The target is the bacterial ferric uptake regulation protein.

Target sequence: MHISKKDIDQRMAHFEQACRKAGAKLTHQRIEIFREVAQTGDHPDAESVYQGVRKRIPTISLDTVYRTLWWLKDMGLITMLGPTRERARFDANLDHHHHFVCKQCGLTQDFYSEEFNSIKPPASLKSIGKAETIQVEAIGLCKQCAST

Starting minibinder sequence: VSSSSSEFAERVLEVMRRYARELREARARGDREAAEEIEEMLLGMYSDFSNRNAELKREMRRILREVI

Predicted structure:
Amino acid sequence: MHISKKDIDQRMAHFEQACRKAGAKLTHQRIEIFREVAQTGDHPDAESVYQGVRKRIPTISLDTVYRTLWWLKDMGLITMLGPTRERARFDANLDHHHHFVCKQCGLTQDFYSEEFNSIKPPASLKSIGKAETIQVEAIGLCKQCAST
Amino acid sequence: VSSSSSEFAERVLEVMRRYARELREARARGDREAAEEIEEMLLGMYSDFSNRNAELKREMRRILREVI
Repeated sequence: MHISKKDIDQRMAHFEQACRKAGAKLTHQRIEIFREVAQTGDHPDAESVYQGVRKRIPTISLDTVYRTLWWLKDMGLITMLGPTRERARFDANLDHHHHFVCKQCGLTQDFYSEEFNSIKPPASLKSIGKAETIQVEAIGLCKQCAST
Repeated sequence: VSSSSSEFAERVLEVMRRYARELREARARGDREAAEEIEEMLLGMYSDFSNRNAELKREMRRILREVI
């Protein structure tokens, strides 16, 4: 939902360093598109990113937004959230975390749990493959949807 | 709000048609890496919209069938 200015600044600094290491240009458009994803915990979709960036760069094209979001994903600076949603969502939070998803409105929100971070792959996975990452998704109703 | 959504949907289709042209061009010049990237973007744009936008999804599928 809301993240601190300190957290936003840390995300922006990481983005700038990653671009420098990759030899990628830090254009104003790239910075503002990443900032739109990085400044919120709401996991915006491409439309929300486009509309938000247009408030600061009125001439930006949707083409530029899509190309930049895909480029950010390929660089590992954001991730694209799950096929179980009606719209793809983008996440600039690279810290180890988990997601709550409201099945009614689609609200997707980060949550942190050391307990869930330490879940060991169950034995049933060994016959399928080697699990490198376990991610927890809690699905239910957010407070707004539950209070109706 | 609905006028913004309609404008956005039209812009999405416009971008997809442009990417379809770029994909054909990349294939024609043998640029496999560019072609794969554009294919991923097209499929990602398609998945970005729910099936509840059926009219938009039908137009998207029409575009995709030309190149994928």

All structures and binding effects described here are computed, not measured.

Step 1. Does M41K favour binding or disfavour it? M41 sits in the binder's second helix, and its contacts are unknown because the starting design cannot be placed reliably on the target.

Prediction: Disfavours it. Placement stays uncertain, so no contact explains why a positive charge does worse than methionine. The starting design remains the current lead.

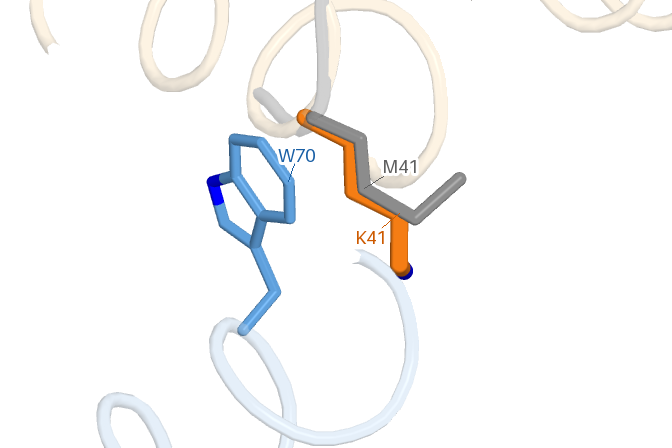
M41K beside target W70, with the earlier binder overlaid on the new pose (old side chain gray, new one orange, target residues blue). Each close-up shows one of several predicted models, with close polar atoms joined by dashes; the text goes by what most predictions agree on, which may be fewer bonds.

Step 2. How is binding affected by N53Y, which replaces a small amide in a binder loop with an aromatic ring?

Prediction: Negatively, and the mutation is dropped. Neither version has a dependable pose, which leaves the cause open.

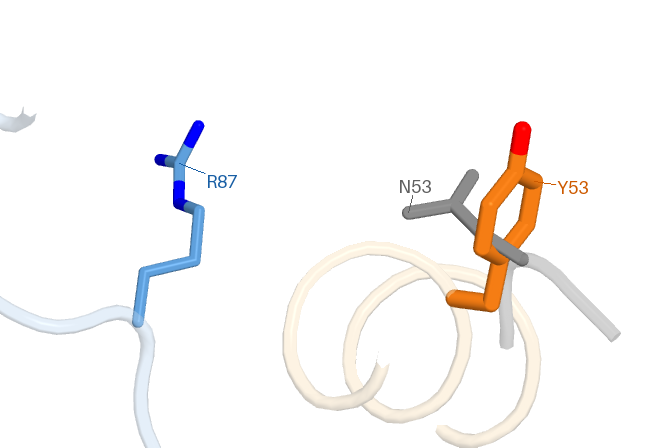
N53Y shown with target R87.

Step 3. If we introduce Y19H, putting a smaller, more polar ring in the binder's first helix, should we expect improvement?

Prediction: No, expect a decline. There are still no trustworthy contacts to interpret, and tyrosine stays.

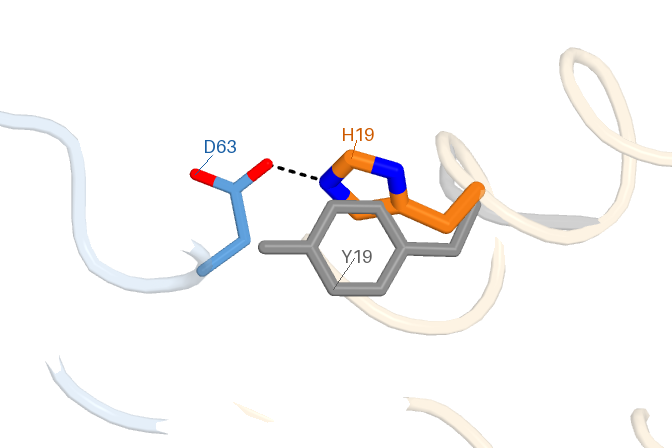
Y19H with target D63, the earlier binder overlaid on the new pose.

Step 4. Does M41F, which trades a flexible hydrophobic chain for a rigid ring, cost us anything in binding?

Prediction: Yes, some binding is lost. The pose remains unresolved, but since lysine also does worse here, methionine may offer a useful mix of flexibility and hydrophobicity. It is retained.

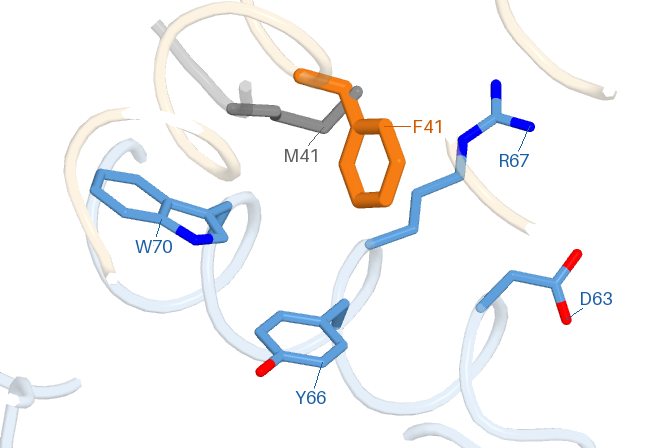
M41F among target D63, Y66, R67 and W70.

Step 5. How does F8Y, which adds a hydroxyl to a ring in the binder's first helix, change binding?

Prediction: It leaves binding roughly as is. The binder still finds no settled position, and the current lead is unchanged.

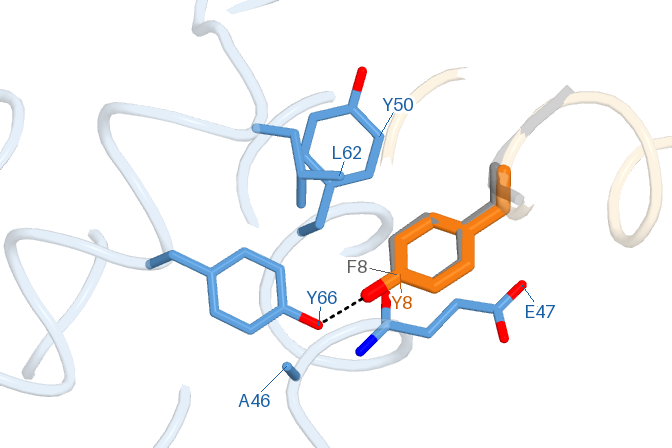
F8Y with target A46, E47, Y50, L62 and Y66.

Step 6. What happens to binding in the E40D variant, where an acidic side chain in the binder's second helix is one carbon shorter?

Prediction: It likely stays put. The charge is conserved, though without a clear pose this says little about the reach needed. Glutamate remains.

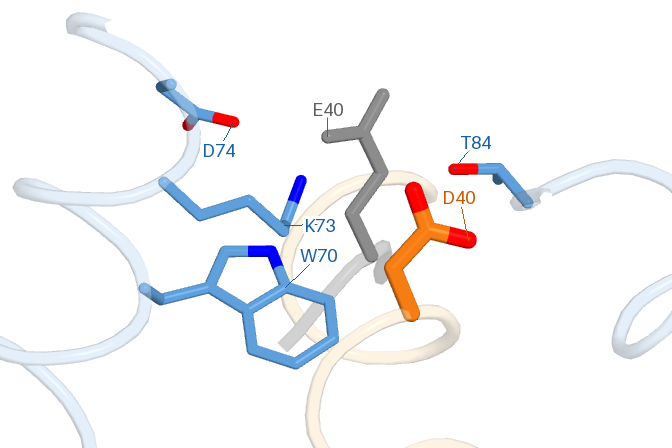
E40D with target W70, K73, D74 and T84.

Step 7. Does D48E favour binding or disfavour it? It lengthens an acidic side chain in the binder's second helix that has no established partners.

Prediction: Favours it, by a large margin. The binder now takes a well-defined pose. Its E48 lies against target Y66 and hydrogen bonds to it, while its backbone hydrogen bonds to the backbone of target A88. The extra carbon plausibly gives the carboxylate the reach it needs. This variant becomes the current lead.

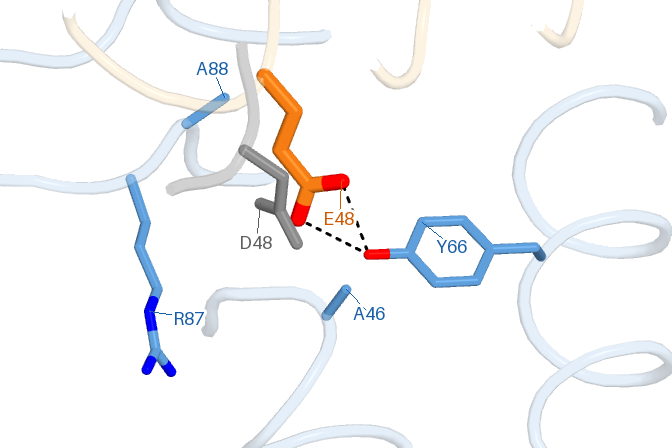
D48E with target A46, Y66, R87 and A88.

Step 8. How is binding affected by F8L+F49W? Binder F8 rests on target A46, E47 and L62, while F49, in the binder's second helix, leans on target R87.

Prediction: Negatively, so the pair is discarded. The binder shifts, with L8 meeting target E47 and Y50, and W49 touching target E47 and hydrogen bonding to Y66. Binder R52 gains a salt bridge to target E47. Binder E48 bonds to that residue's backbone, but loses its packing on target Y66 and nears acidic D45. The bulky indole may be responsible, though neither mutation is tested alone.

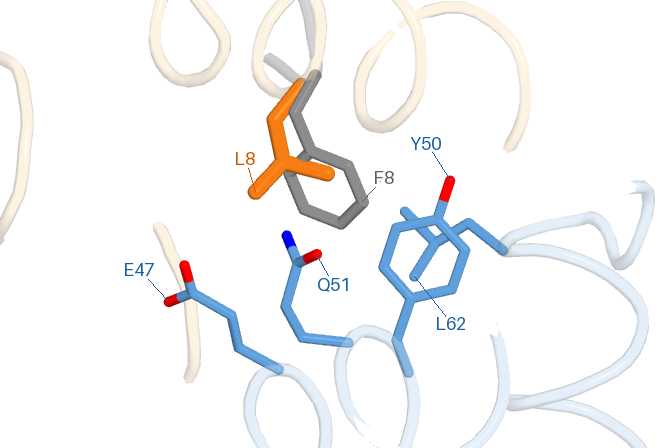
F8L with target E47, Y50, Q51 and L62, the earlier binder overlaid on the new pose.

Step 9. If we introduce R11E, should we expect the binder to improve? R11, in its first helix, only grazes target Y50 and L62.

Prediction: No, expect no meaningful change. Glutamate brushes the same residues, suggesting a position too peripheral for charge to matter much. Arginine stays.

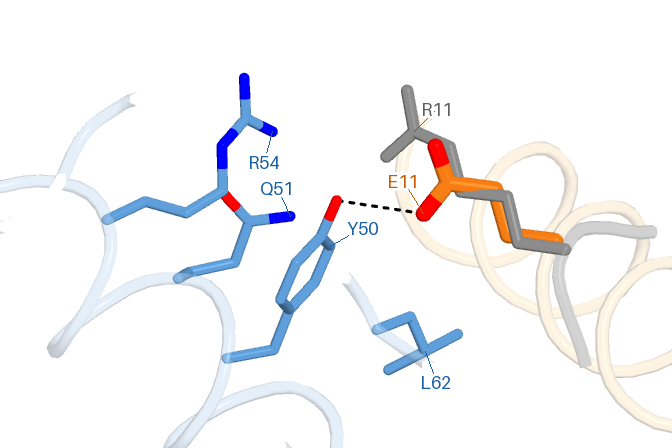
R11E near target Y50, Q51, R54 and L62.

Step 10. Does M60Q cost us anything in binding? M60 lies in the binder's third helix and has no lasting contact with the target.

Prediction: Yes, a great deal, and the pose becomes unreliable again. Interface contacts do not explain this. Methionine may help hold the binder's helices together in a way that polar glutamine cannot. The mutation is rejected.

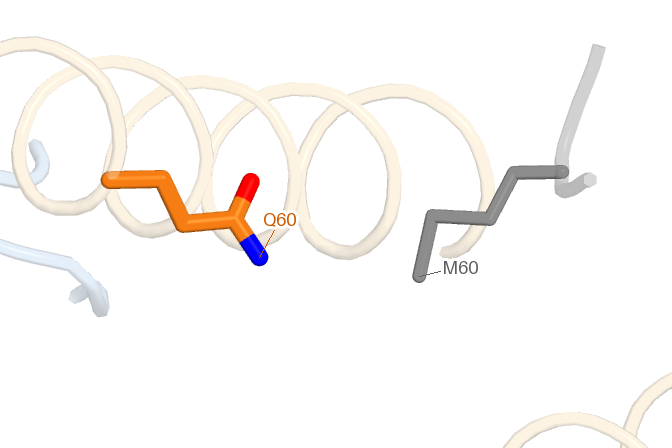
M60Q overlaid on the earlier design's pose, with no target residue close enough to draw.

Step 11. Briefly, how does F8L+G44A change binding? Binder F8 sits against target A46, E47 and L62, and G44, in the binder's second helix, scarcely reaches target W70 and M80.

Prediction: It boosts binding, and both mutations join the current lead. In a shifted pose, binder L8 contacts target E47 and Y50, A44 presses on target W70, and E40 gains a hydrogen bond to that tryptophan while moving away from acidic target D74. Binder E48 gives up target Y66 for contact with D45, despite their like charges. Alanine's methyl may fill a gap and steady the helix, but the credit cannot be divided between the mutations.

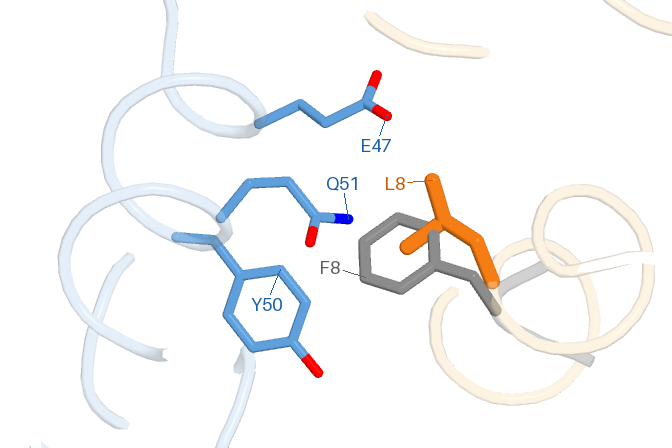
F8L with target E47, Y50 and Q51, the earlier binder overlaid on the new pose.

Step 12. What happens to binding in the M45L+S47A variant? Both positions are in the binder's second helix, where M45 lies against target Y66 and S47 skims target E86 and R87.

Prediction: It likely drops sharply, and neither mutation is kept. Binder L45 still contacts target Y66 and adds a backbone hydrogen bond to it, while A47 settles on target E86. However, binder Y19 loses its packing on target D63, binder F49 leaves target Y66, and binder E40 loses its hydrogen bond to target W70. Branched leucine may disturb its neighbours' fit, though losing the serine could also matter.

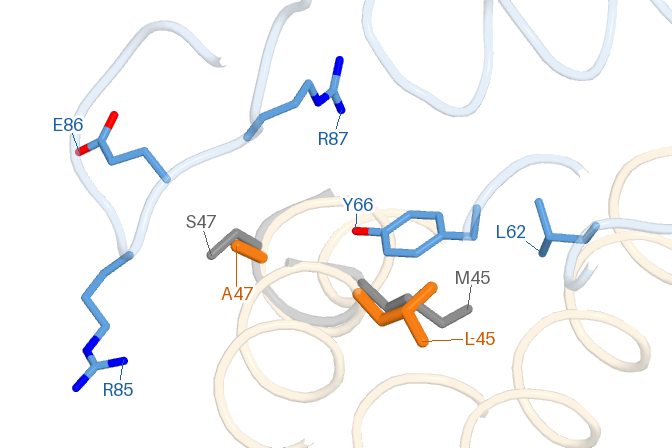
M45L+S47A with target L62, Y66, R85, E86 and R87.

Step 13. Does E40L favour binding or disfavour it? Binder E40 rests on target W70, hydrogen bonds to it and forms a salt bridge with target K73.

Prediction: Strongly disfavours it, so glutamate stays. Leucine still touches target W70 but can make neither polar interaction, which probably explains the loss. The pose shifts, and new hydrogen bonds from the backbone of binder M45 to target Y66 and from binder E48 to the backbone of target A46 do not compensate.

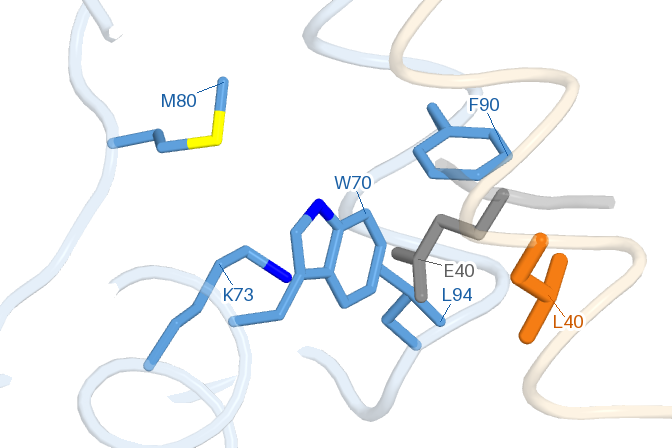
E40L with target W70, K73, M80, F90 and L94.

Step 14. How is binding affected by Y19W? Binder Y19 hydrogen bonds to target D63 and lies against both D63 and R67.

Prediction: Positively, and the mutation enters the current lead. W19 keeps a hydrogen bond to target D63 and now packs against target Y66, which binder M41 also reaches. The indole seems to combine a donor with a broader surface. Histidine, a smaller donor, does worse in step 3, although that comparison lacks a reliable pose.

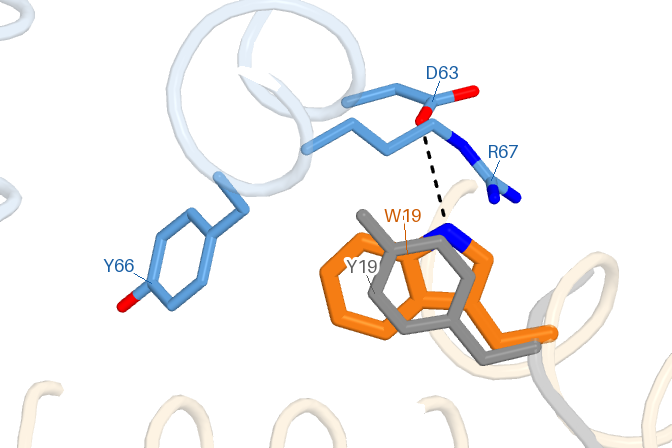
Y19W with target D63, Y66 and R67.

Step 15. If we introduce E40W, should we expect the binder to improve? In the current lead, E40 contacts target W70 and hydrogen bonds to it.

Prediction: No, expect a steep decline. Tryptophan spreads over target L69, W70, K73, M80 and F90 but lacks the hydrogen bond. Other contacts appear, including a salt bridge from binder E37 to target R67, while binder V15 leaves target D63 and binder M41 leaves target W70. As with leucine, hydrophobic contact apparently cannot replace the carboxylate, which is retained.

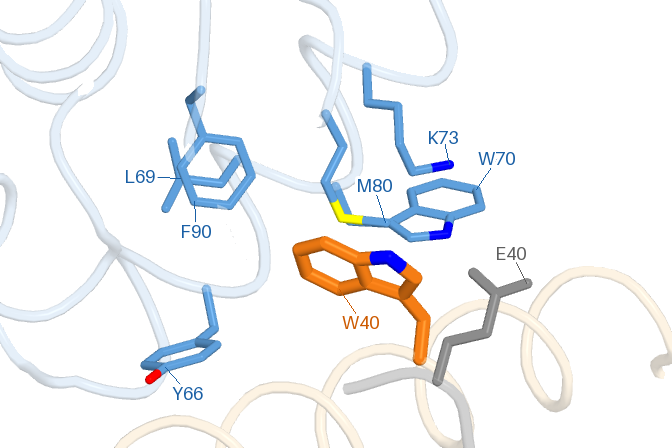
E40W among target Y66, L69, W70, K73, M80 and F90.

Step 16. Does F49H cost us anything in binding? Binder F49 now sits against target E47 and L62.

Prediction: Yes, the loss is large, and phenylalanine stays. Histidine keeps the contact with target E47 but loses L62, probably because a smaller, polar ring is a poor partner for leucine.

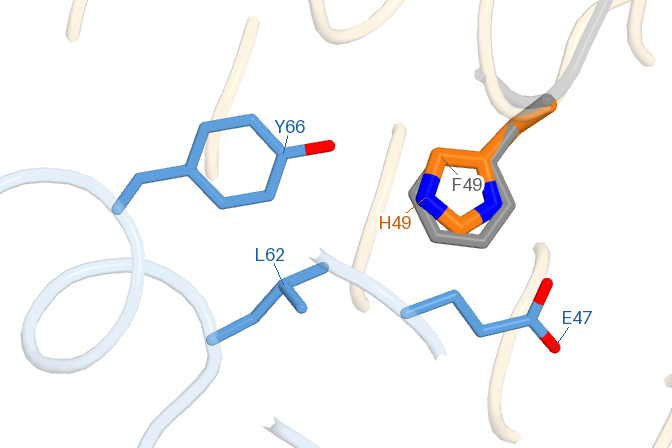
F49H with target E47, L62 and Y66.

Step 17. In short, how does S3Y change binding? S3, in a loop near the binder's N-terminus, makes only a glancing contact with target Q51.

Prediction: It leaves binding about as is, and is not adopted. Tyrosine lies against target Y50 and R54 and hydrogen bonds to the latter, while binder R11 moves clear of that arginine's like charge. The cost of ordering a flexible end may cancel these gains.

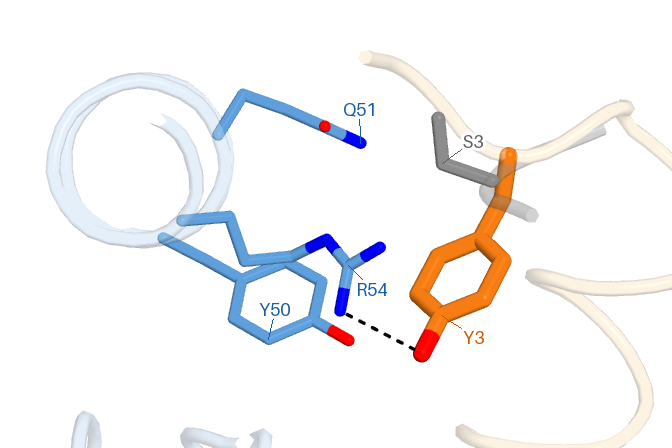
S3Y with target Y50, Q51 and R54.

The best design overall carries F8L+Y19W+G44A+D48E. It has a confidently modelled interface and is predicted to bind far better than the starting design.

Final sequence: VSSSSSELAERVLEVMRRWARELREARARGDREAAEEIEEMLLAMYSEFSNRNAELKREMRRILREVI

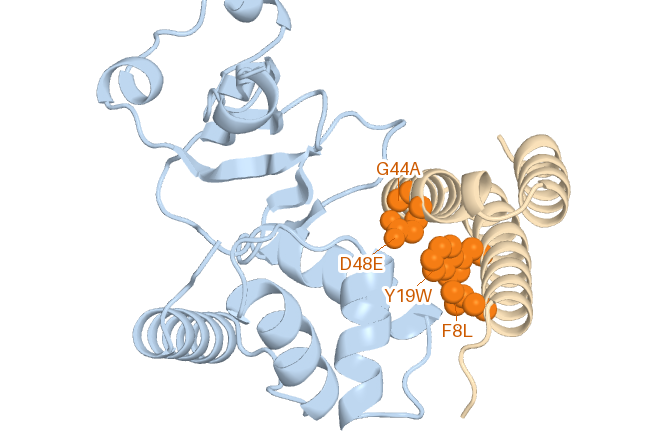
The final complex, with the target pale blue, the binder pale orange and the side chains that differ from the start as orange spheres.

The predictions favour a binder that lays two helices across target L62, D63, Y66, R67 and W70. On the binder's first helix, they favour a large aromatic donor at position 19, bonding to target D63 and covering Y66. Binder R18 and E22 flank it with salt bridges to target D63 and R67, respectively, although neither is varied here.

On the binder's second helix, the predictions favour an acid at position 40 to hydrogen bond with target W70, and phenylalanine at 49 against target L62. Glutamate is strongly preferred to aspartate at 48, where it ends up bonding to the backbone of target E47 and pairing with target R87, despite the acids nearby. Flexible methionines at binder positions 41 and 45 cover target Y66. Alanine at 44, against target W70, and leucine at 8, against target Y50, are favoured as a pair.

The predictions argue against hydrophobic replacements for binder E40, a small polar ring at 49, and glutamine in place of M60, even though that residue lies outside the interface. Reversing the charge at peripheral position 11 or adding contacts at position 3 brings no expected benefit.